The target is a bacterial metalloregulator, a transcription factor of the ArsR/SmtB family: MIKQPRSDVGEEILLAAMANPRRLAILRVLRDGEISAGELGRKVTLSQSAASQHLSKLREAGLVDTRRDKQIVYYSFISPKAKEILRVLDDY

Our starting binder is a nanobody, numbered sequentially along its chain: EVQLVESGGGLVQPGRSLTLSCAASGFNLESNDQGWYRQAPGKQRELVAAINGDGAEYADSVKGRFTISRDNAKNSIYLQMNSLRPEDTALYYCAAFDLRRATQYWGQGTQVTVSS

The predicted pose of the binder on its target:
């Protein structure tokens, strides 16, 4: 693993992951609780493939995390910083 | 008040075509995402086609046969269904997703029956 030398790399990665209207909408849905990728795609009118791609980008940026219950993988919104950014966007 | 009104369903023979329409009021389709879902008896509702910004996506079972489109001036979406098969028989729903509010709206559905 290549060590990251800059303290602000996390902020750039977080903002890049949020810079998409579907990913913002996914995060808005996830504020209400965890959800599987399949159910999420149905709620946001995305194919399961498209939803999974967006979720992968959010997970790589540290904004969502997963847990497994039998064969189902659930996603949850875990970044306090991203939650505050989203709150400001919604309040404005 | 948001309303989605589907039309264009009916009974058709296999191999024929139908066009479904969905007119929206109280909601701007251009700034948001939309799709067509269907539900056959005894099955779960499934996404058939979606328009997400500039792109369209399709379920594998309809690729090459169905085309989704949007007319922003009429605030409407359409589903062109070609080469219809009996397994396409279902209640077809128009759906719109408000990206900002993360809220999905549904039409009442229009029945498509493909039978000899």

Every structure and binding outcome here is computed rather than measured.

## Round 1: Arg100Glu

If we make Arg100Glu in the binder's CDR3, binding is probably unchanged. Arginine forms a salt bridge with target Asp90 and hydrogen bonds to the backbone of Leu89 and Asp90, but sits near the target's positive Arg28. Glutamate merely grazes Arg28. Relief from repulsion may offset the lost bonds. The starting design remains our baseline, the best so far.

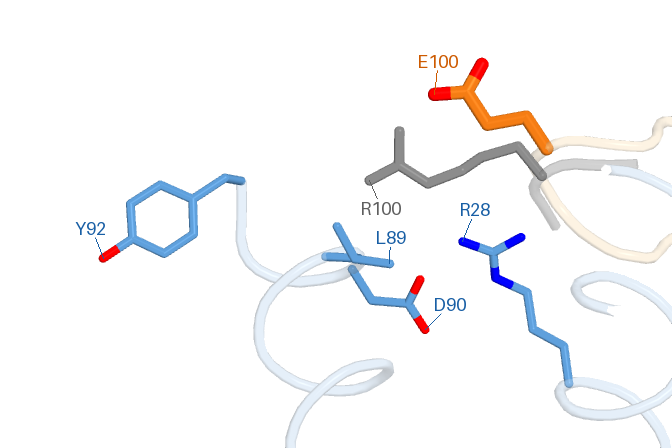
Arg100Glu, with the old side chain gray, the new one orange, and target Arg28, Leu89, Asp90 and Tyr92 blue. Throughout, dashed lines are the polar contacts of just the one model drawn; the description keeps to bonds found in a majority of the models.

## Round 2: Thr103Lys

According to the prediction, Thr103Lys makes the binder no better or worse at holding the target. Neither side chain at this CDR3 position makes a lasting contact, so the added charge presumably finds no partner. We keep threonine.

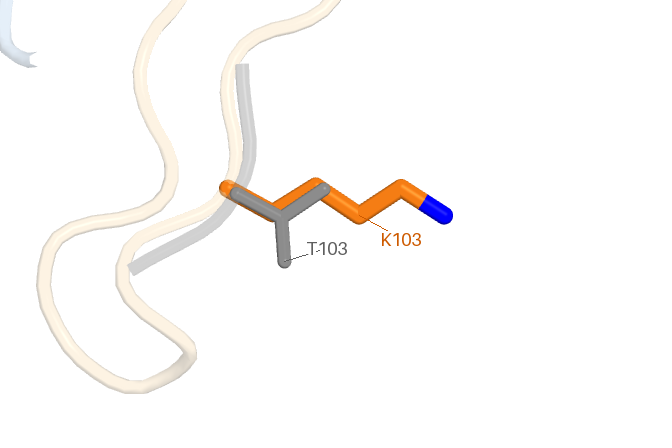
Thr103Lys, with no target residue near enough to draw.

## Round 3: Glu57Asp

Versus the baseline, Glu57Asp in CDR2 is predicted to bind better. Glutamate lies against target Ser47 and hydrogen bonds to both its side chain and backbone. Aspartate keeps just the side-chain bond, while binder Asn52 shifts from target Leu46 to Arg22. Perhaps the shorter, less flexible acid is easier to hold in place. This becomes our baseline.

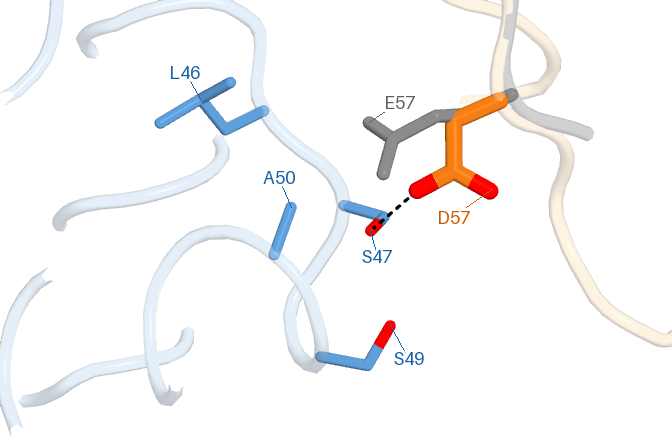
Glu57Asp beside target Leu46, Ser47, Ser49 and Ala50.

## Round 4: Phe97Tyr

Here's the takeaway for Phe97Tyr: predicted binding deteriorates sharply. Both rings at this CDR3 position rest against target Ala25, Lys43 and Val44, but with tyrosine, binder Arg100 and Gln104 lose hydrogen bonds to target Arg28 and Lys43, respectively. The extra hydroxyl may fit poorly and displace the loop. Phenylalanine stays.

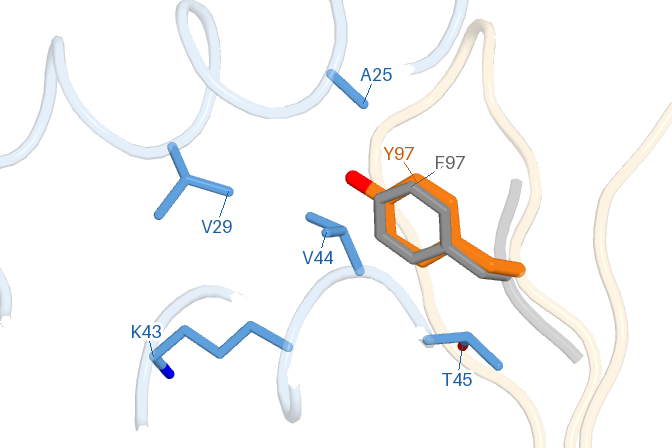
Phe97Tyr among target Ala25, Val29, Lys43, Val44 and Thr45.

## Round 5: Asp33Thr

If we make Asp33Thr in CDR1, binding is probably badly compromised. A salt bridge with target Arg22 gives way to contact with target Thr45, and binder Leu99 gains some packing. Threonine branches close to the backbone and may be unable to place its polar group usefully. We discard it.

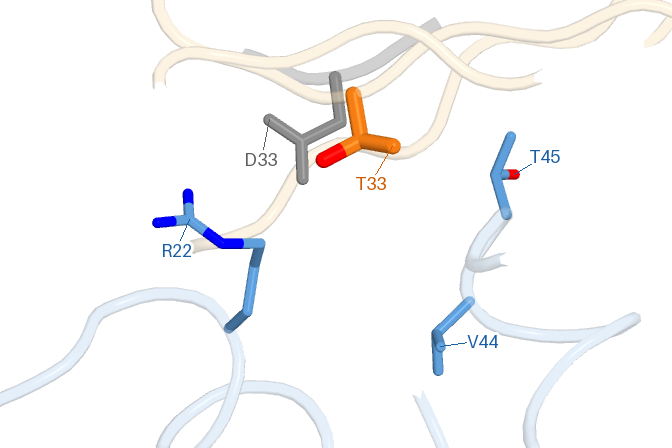
Asp33Thr near target Arg22, Val44 and Thr45.

## Round 6: Asp33Glu

The prediction says Asp33Glu makes the binder much worse at holding the target. The charge that pairs with target Arg22 is preserved, yet the complex can no longer be modelled reliably. That suggests charge alone is insufficient and length matters. The baseline stands.

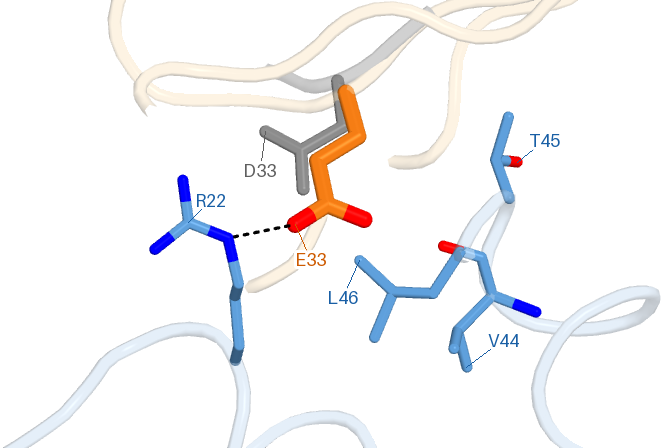
Asp33Glu with target Arg22, Val44, Thr45 and Leu46.

## Round 7: Asn52Ile

Against the baseline, Asn52Ile in CDR2 is expected to bind far worse. Isoleucine keeps asparagine's contact with target Arg22 and adds Leu46. However, binder Tyr37 and Gln104 lose hydrogen bonds to target Thr45 and Lys43, respectively, so the branched, hydrophobic group may unsettle its neighbors. We keep asparagine.

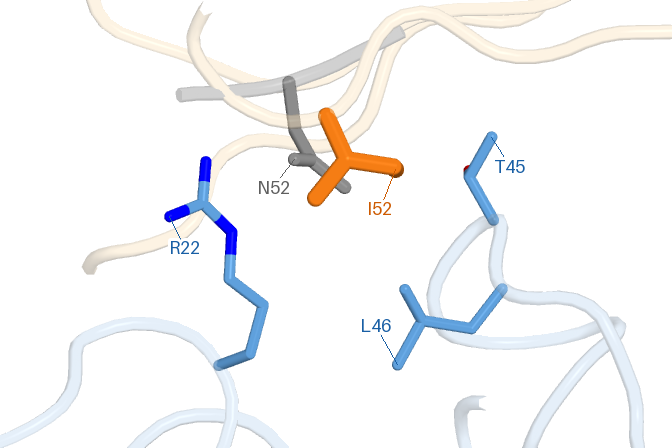
Asn52Ile beside target Arg22, Thr45 and Leu46.

## Round 8: Asp54Trp

The takeaway for Asp54Trp is that computed binding falls steeply. This CDR2 aspartate forms a salt bridge with target Arg22, whereas tryptophan finds no consistent partner. Binder Tyr37, Leu47 and Asn52 also lose interactions. Bulk seems a poor substitute for the charge pair, and aspartate stays.

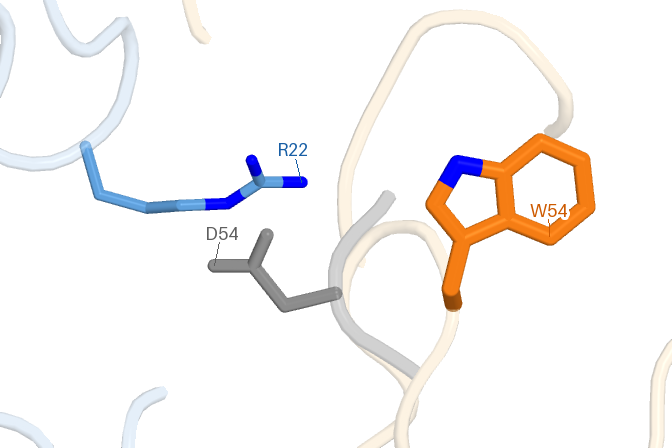
Asp54Trp with target Arg22.

## Round 9: Asp33Arg

With Asp33Arg, binding is likely to be severely weakened. The acid facing target Arg22 becomes a long, positive side chain, and no trustworthy binding arrangement emerges. Repulsion and crowding are both plausible causes. We leave the baseline alone.

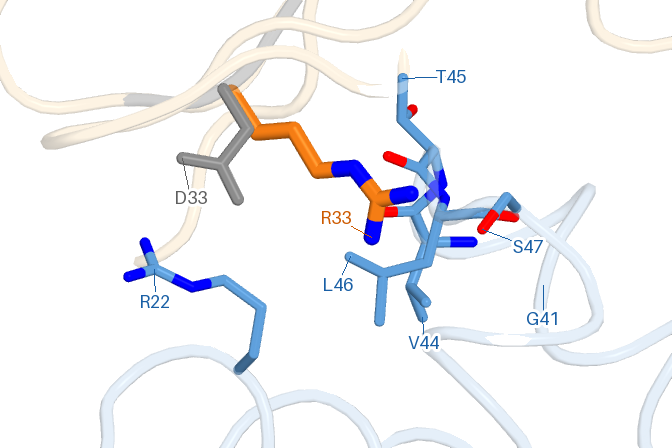
Asp33Arg laid onto the earlier design's pose, near target Arg22, Val44, Thr45 and Leu46.

## Round 10: Gln104Asp

By the prediction, Gln104Asp leaves the binder far less able to hold the target. This CDR3 glutamine hydrogen bonds to target Thr45 and the backbone of Arg42 and Lys43. Aspartate is shorter and lacks the amide's hydrogen-bond donor, which may be why the binder's placement becomes uncertain. We retain glutamine.

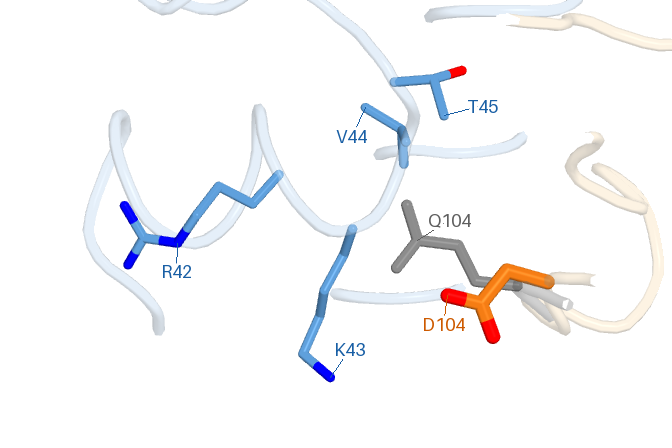
Gln104Asp alongside target Arg42, Lys43, Val44 and Thr45.

## Round 11: Asp33Asn

Compared with the baseline, Asp33Asn is modelled to bind better. It trades the salt bridge with target Arg22 for a hydrogen bond to the backbone of target Val44. Binder Asp54 settles against Arg22, and binder Leu99 takes over from Phe97 at target Ala25. Asparagine keeps aspartate's shape while adding a donor, which seems to suit this site. We carry it forward with Glu57Asp.

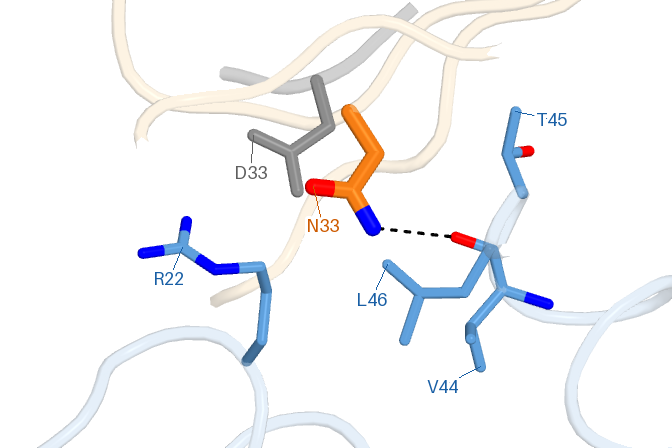
Asp33Asn among target Arg22, Val44, Thr45 and Leu46.

## Round 12: Arg100Tyr

For Arg100Tyr, the message is that predicted binding drops a long way. The bonds to target Arg28, Leu89 and Asp90 disappear, leaving a glancing contact with Arg28. Glutamate loses the same bonds harmlessly on the starting design, so contacts alone don't explain this. Arginine stays.

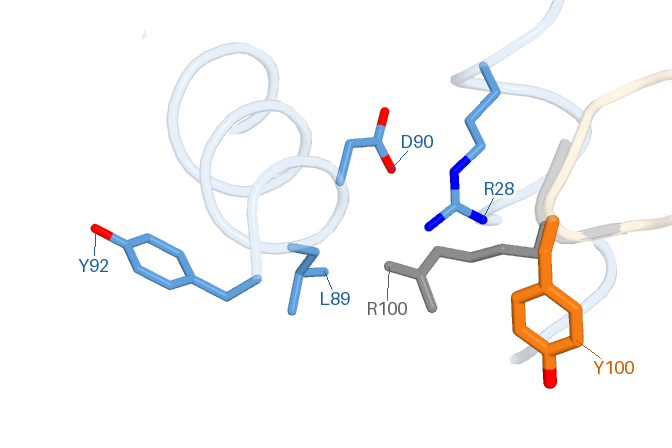
Arg100Tyr near target Arg28, Leu89, Asp90 and Tyr92.

## Round 13: Ala50Gly

If we make Ala50Gly in CDR2, binding probably suffers greatly. Alanine only brushes target Thr45. Glycine loses that touch, and binder Gln104 loses its bond to the backbone of target Lys43. Such small changes hardly account for the drop, though added backbone flexibility might. We keep alanine.

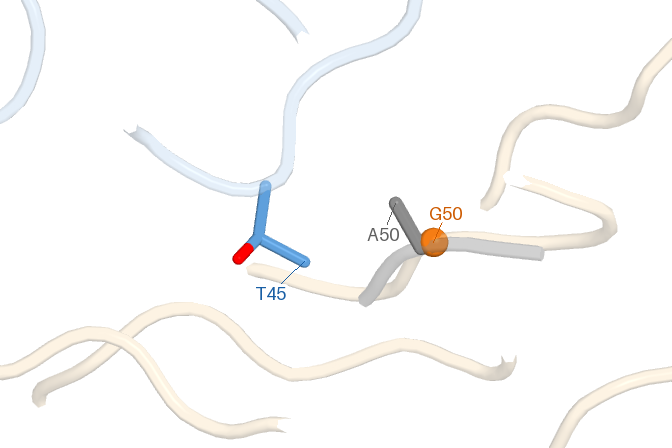
Ala50Gly beside target Thr45.

## Round 14: Leu99Ile

According to the prediction, Leu99Ile greatly loosens the binder's hold. This CDR3 leucine lies across target Pro21, Arg22 and Ala25, and its backbone hydrogen bonds to target Arg28. Isoleucine retains only Pro21 and Ala25. The two are isomers, so the position of the branch appears to matter against this helix. Leucine stays.

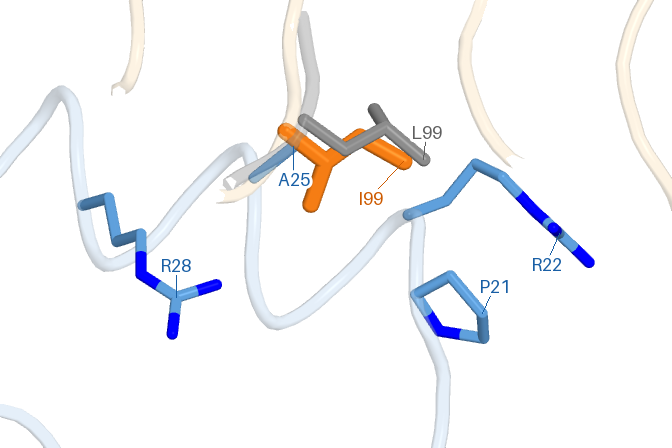
Leu99Ile with target Pro21, Arg22, Ala25 and Arg28.

## Round 15: Gly53Leu

Versus the baseline, Gly53Leu in CDR2 is predicted to bind about equally well. Both residues just skim target Arg22, suggesting there is room for a side chain but little for a hydrophobic one to grip. We don't adopt it.

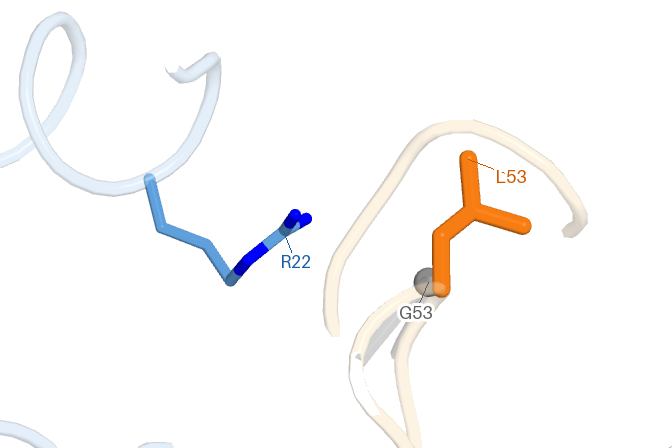
Gly53Leu near target Arg22.

## Round 16: Asn33Ile

Here's the takeaway for Asn33Ile: expected binding deteriorates badly. Isoleucine's side chain cannot reproduce the hydrogen bond to the backbone of target Val44, and we get no dependable model of the complex. As with threonine, early branching may also fit poorly. Asparagine remains.

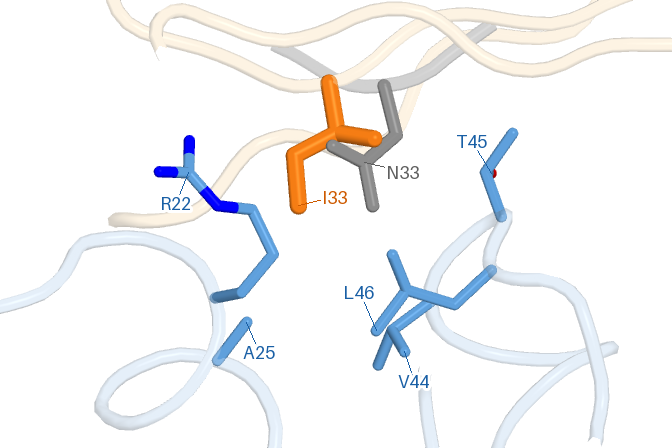
Asn33Ile among target Arg22, Ala25, Val44, Thr45 and Leu46.

## Round 17: Gly53Asp

If we make Gly53Asp, binding probably improves. Contact with target Arg22 remains marginal, and binder Asp54 no longer presses against that arginine, though their salt bridge persists. No new contact explains the gain. Since leucine makes no difference here, longer-range attraction to Arg22 is a reasonable guess. The mutation joins the baseline.

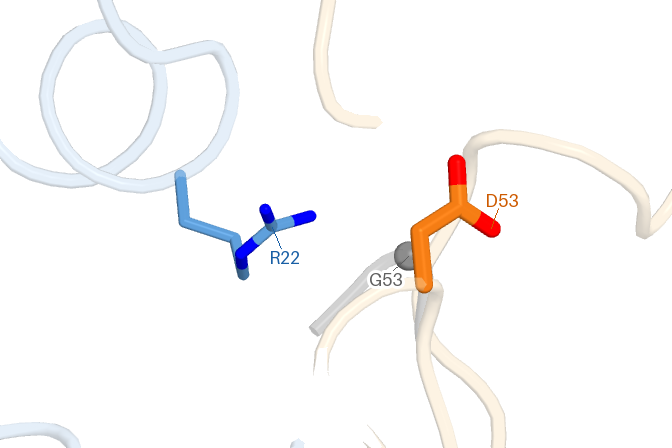
Gly53Asp near target Arg22.

## Round 18: Phe97Asn

The prediction has Phe97Asn making the binder worse at holding the target. The ring leans on target Lys43 and Val44, while asparagine keeps Val44 and hydrogen bonds to target Thr45 and the backbone of Lys43 and Thr45. But binder Tyr37 loses its bonds to target Arg42 and Thr45. The new bonds apparently cannot repay that loss and the missing ring, so phenylalanine stays.

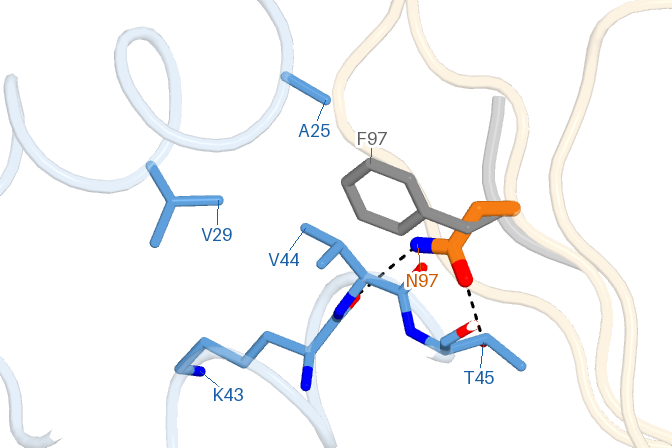
Phe97Asn among target Ala25, Val29, Lys43, Val44 and Thr45.

## Round 19: Asp57Phe

Relative to the baseline, Asp57Phe is computed to bind worse. The ring still touches target Ser47 but cannot supply aspartate's hydrogen bond, a likely part of the cost. Binder Tyr37 also loses its bond to target Thr45, and binder Asn52 leaves target Arg22. We keep aspartate.

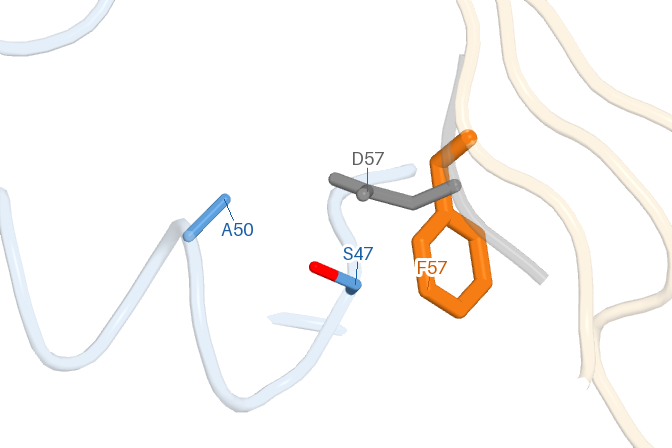
Asp57Phe beside target Ser47 and Ala50.

## What the predictions favor

Our best design carries Asp33Asn/Gly53Asp/Glu57Asp. Its interface is modelled with confidence, and it is predicted to bind far better than the start: EVQLVESGGGLVQPGRSLTLSCAASGFNLESNNQGWYRQAPGKQRELVAAINDDGADYADSVKGRFTISRDNAKNSIYLQMNSLRPEDTALYYCAAFDLRRATQYWGQGTQVTVSS

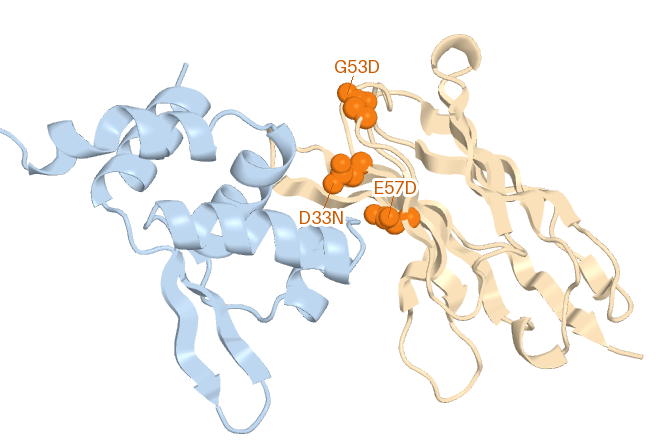
The final complex, with the target pale blue, the binder pale orange and the Asp33Asn/Gly53Asp/Glu57Asp side chains as orange spheres.

So what does this target want? Along its stretch from Arg42 to Ser47, the predictions favor well-placed hydrogen bonds from binder Asn33, Asp57, Gln104 and framework Tyr37. Position 33 is especially selective: asparagine beats aspartate, while threonine, isoleucine, glutamate and arginine fare far worse.

Around target Arg22, they favor acids at binder positions 53 and 54, with asparagine at 52. For packing, they favor binder Phe97 against target Lys43 and Val44, and binder Leu99 against the helix bearing target Pro21 and Ala25. Binder position 100 accepts arginine or, on the starting design, glutamate.

The predictions argue against tyrosine at binder position 100, glycine at 50, aspartate at 104, added polarity at 97, isoleucine at 99, and bulky hydrophobic groups at 52, 54 or 57. Here, fit appears to count for more than extra bulk, and a new contact is worth judging by what it costs its neighbors.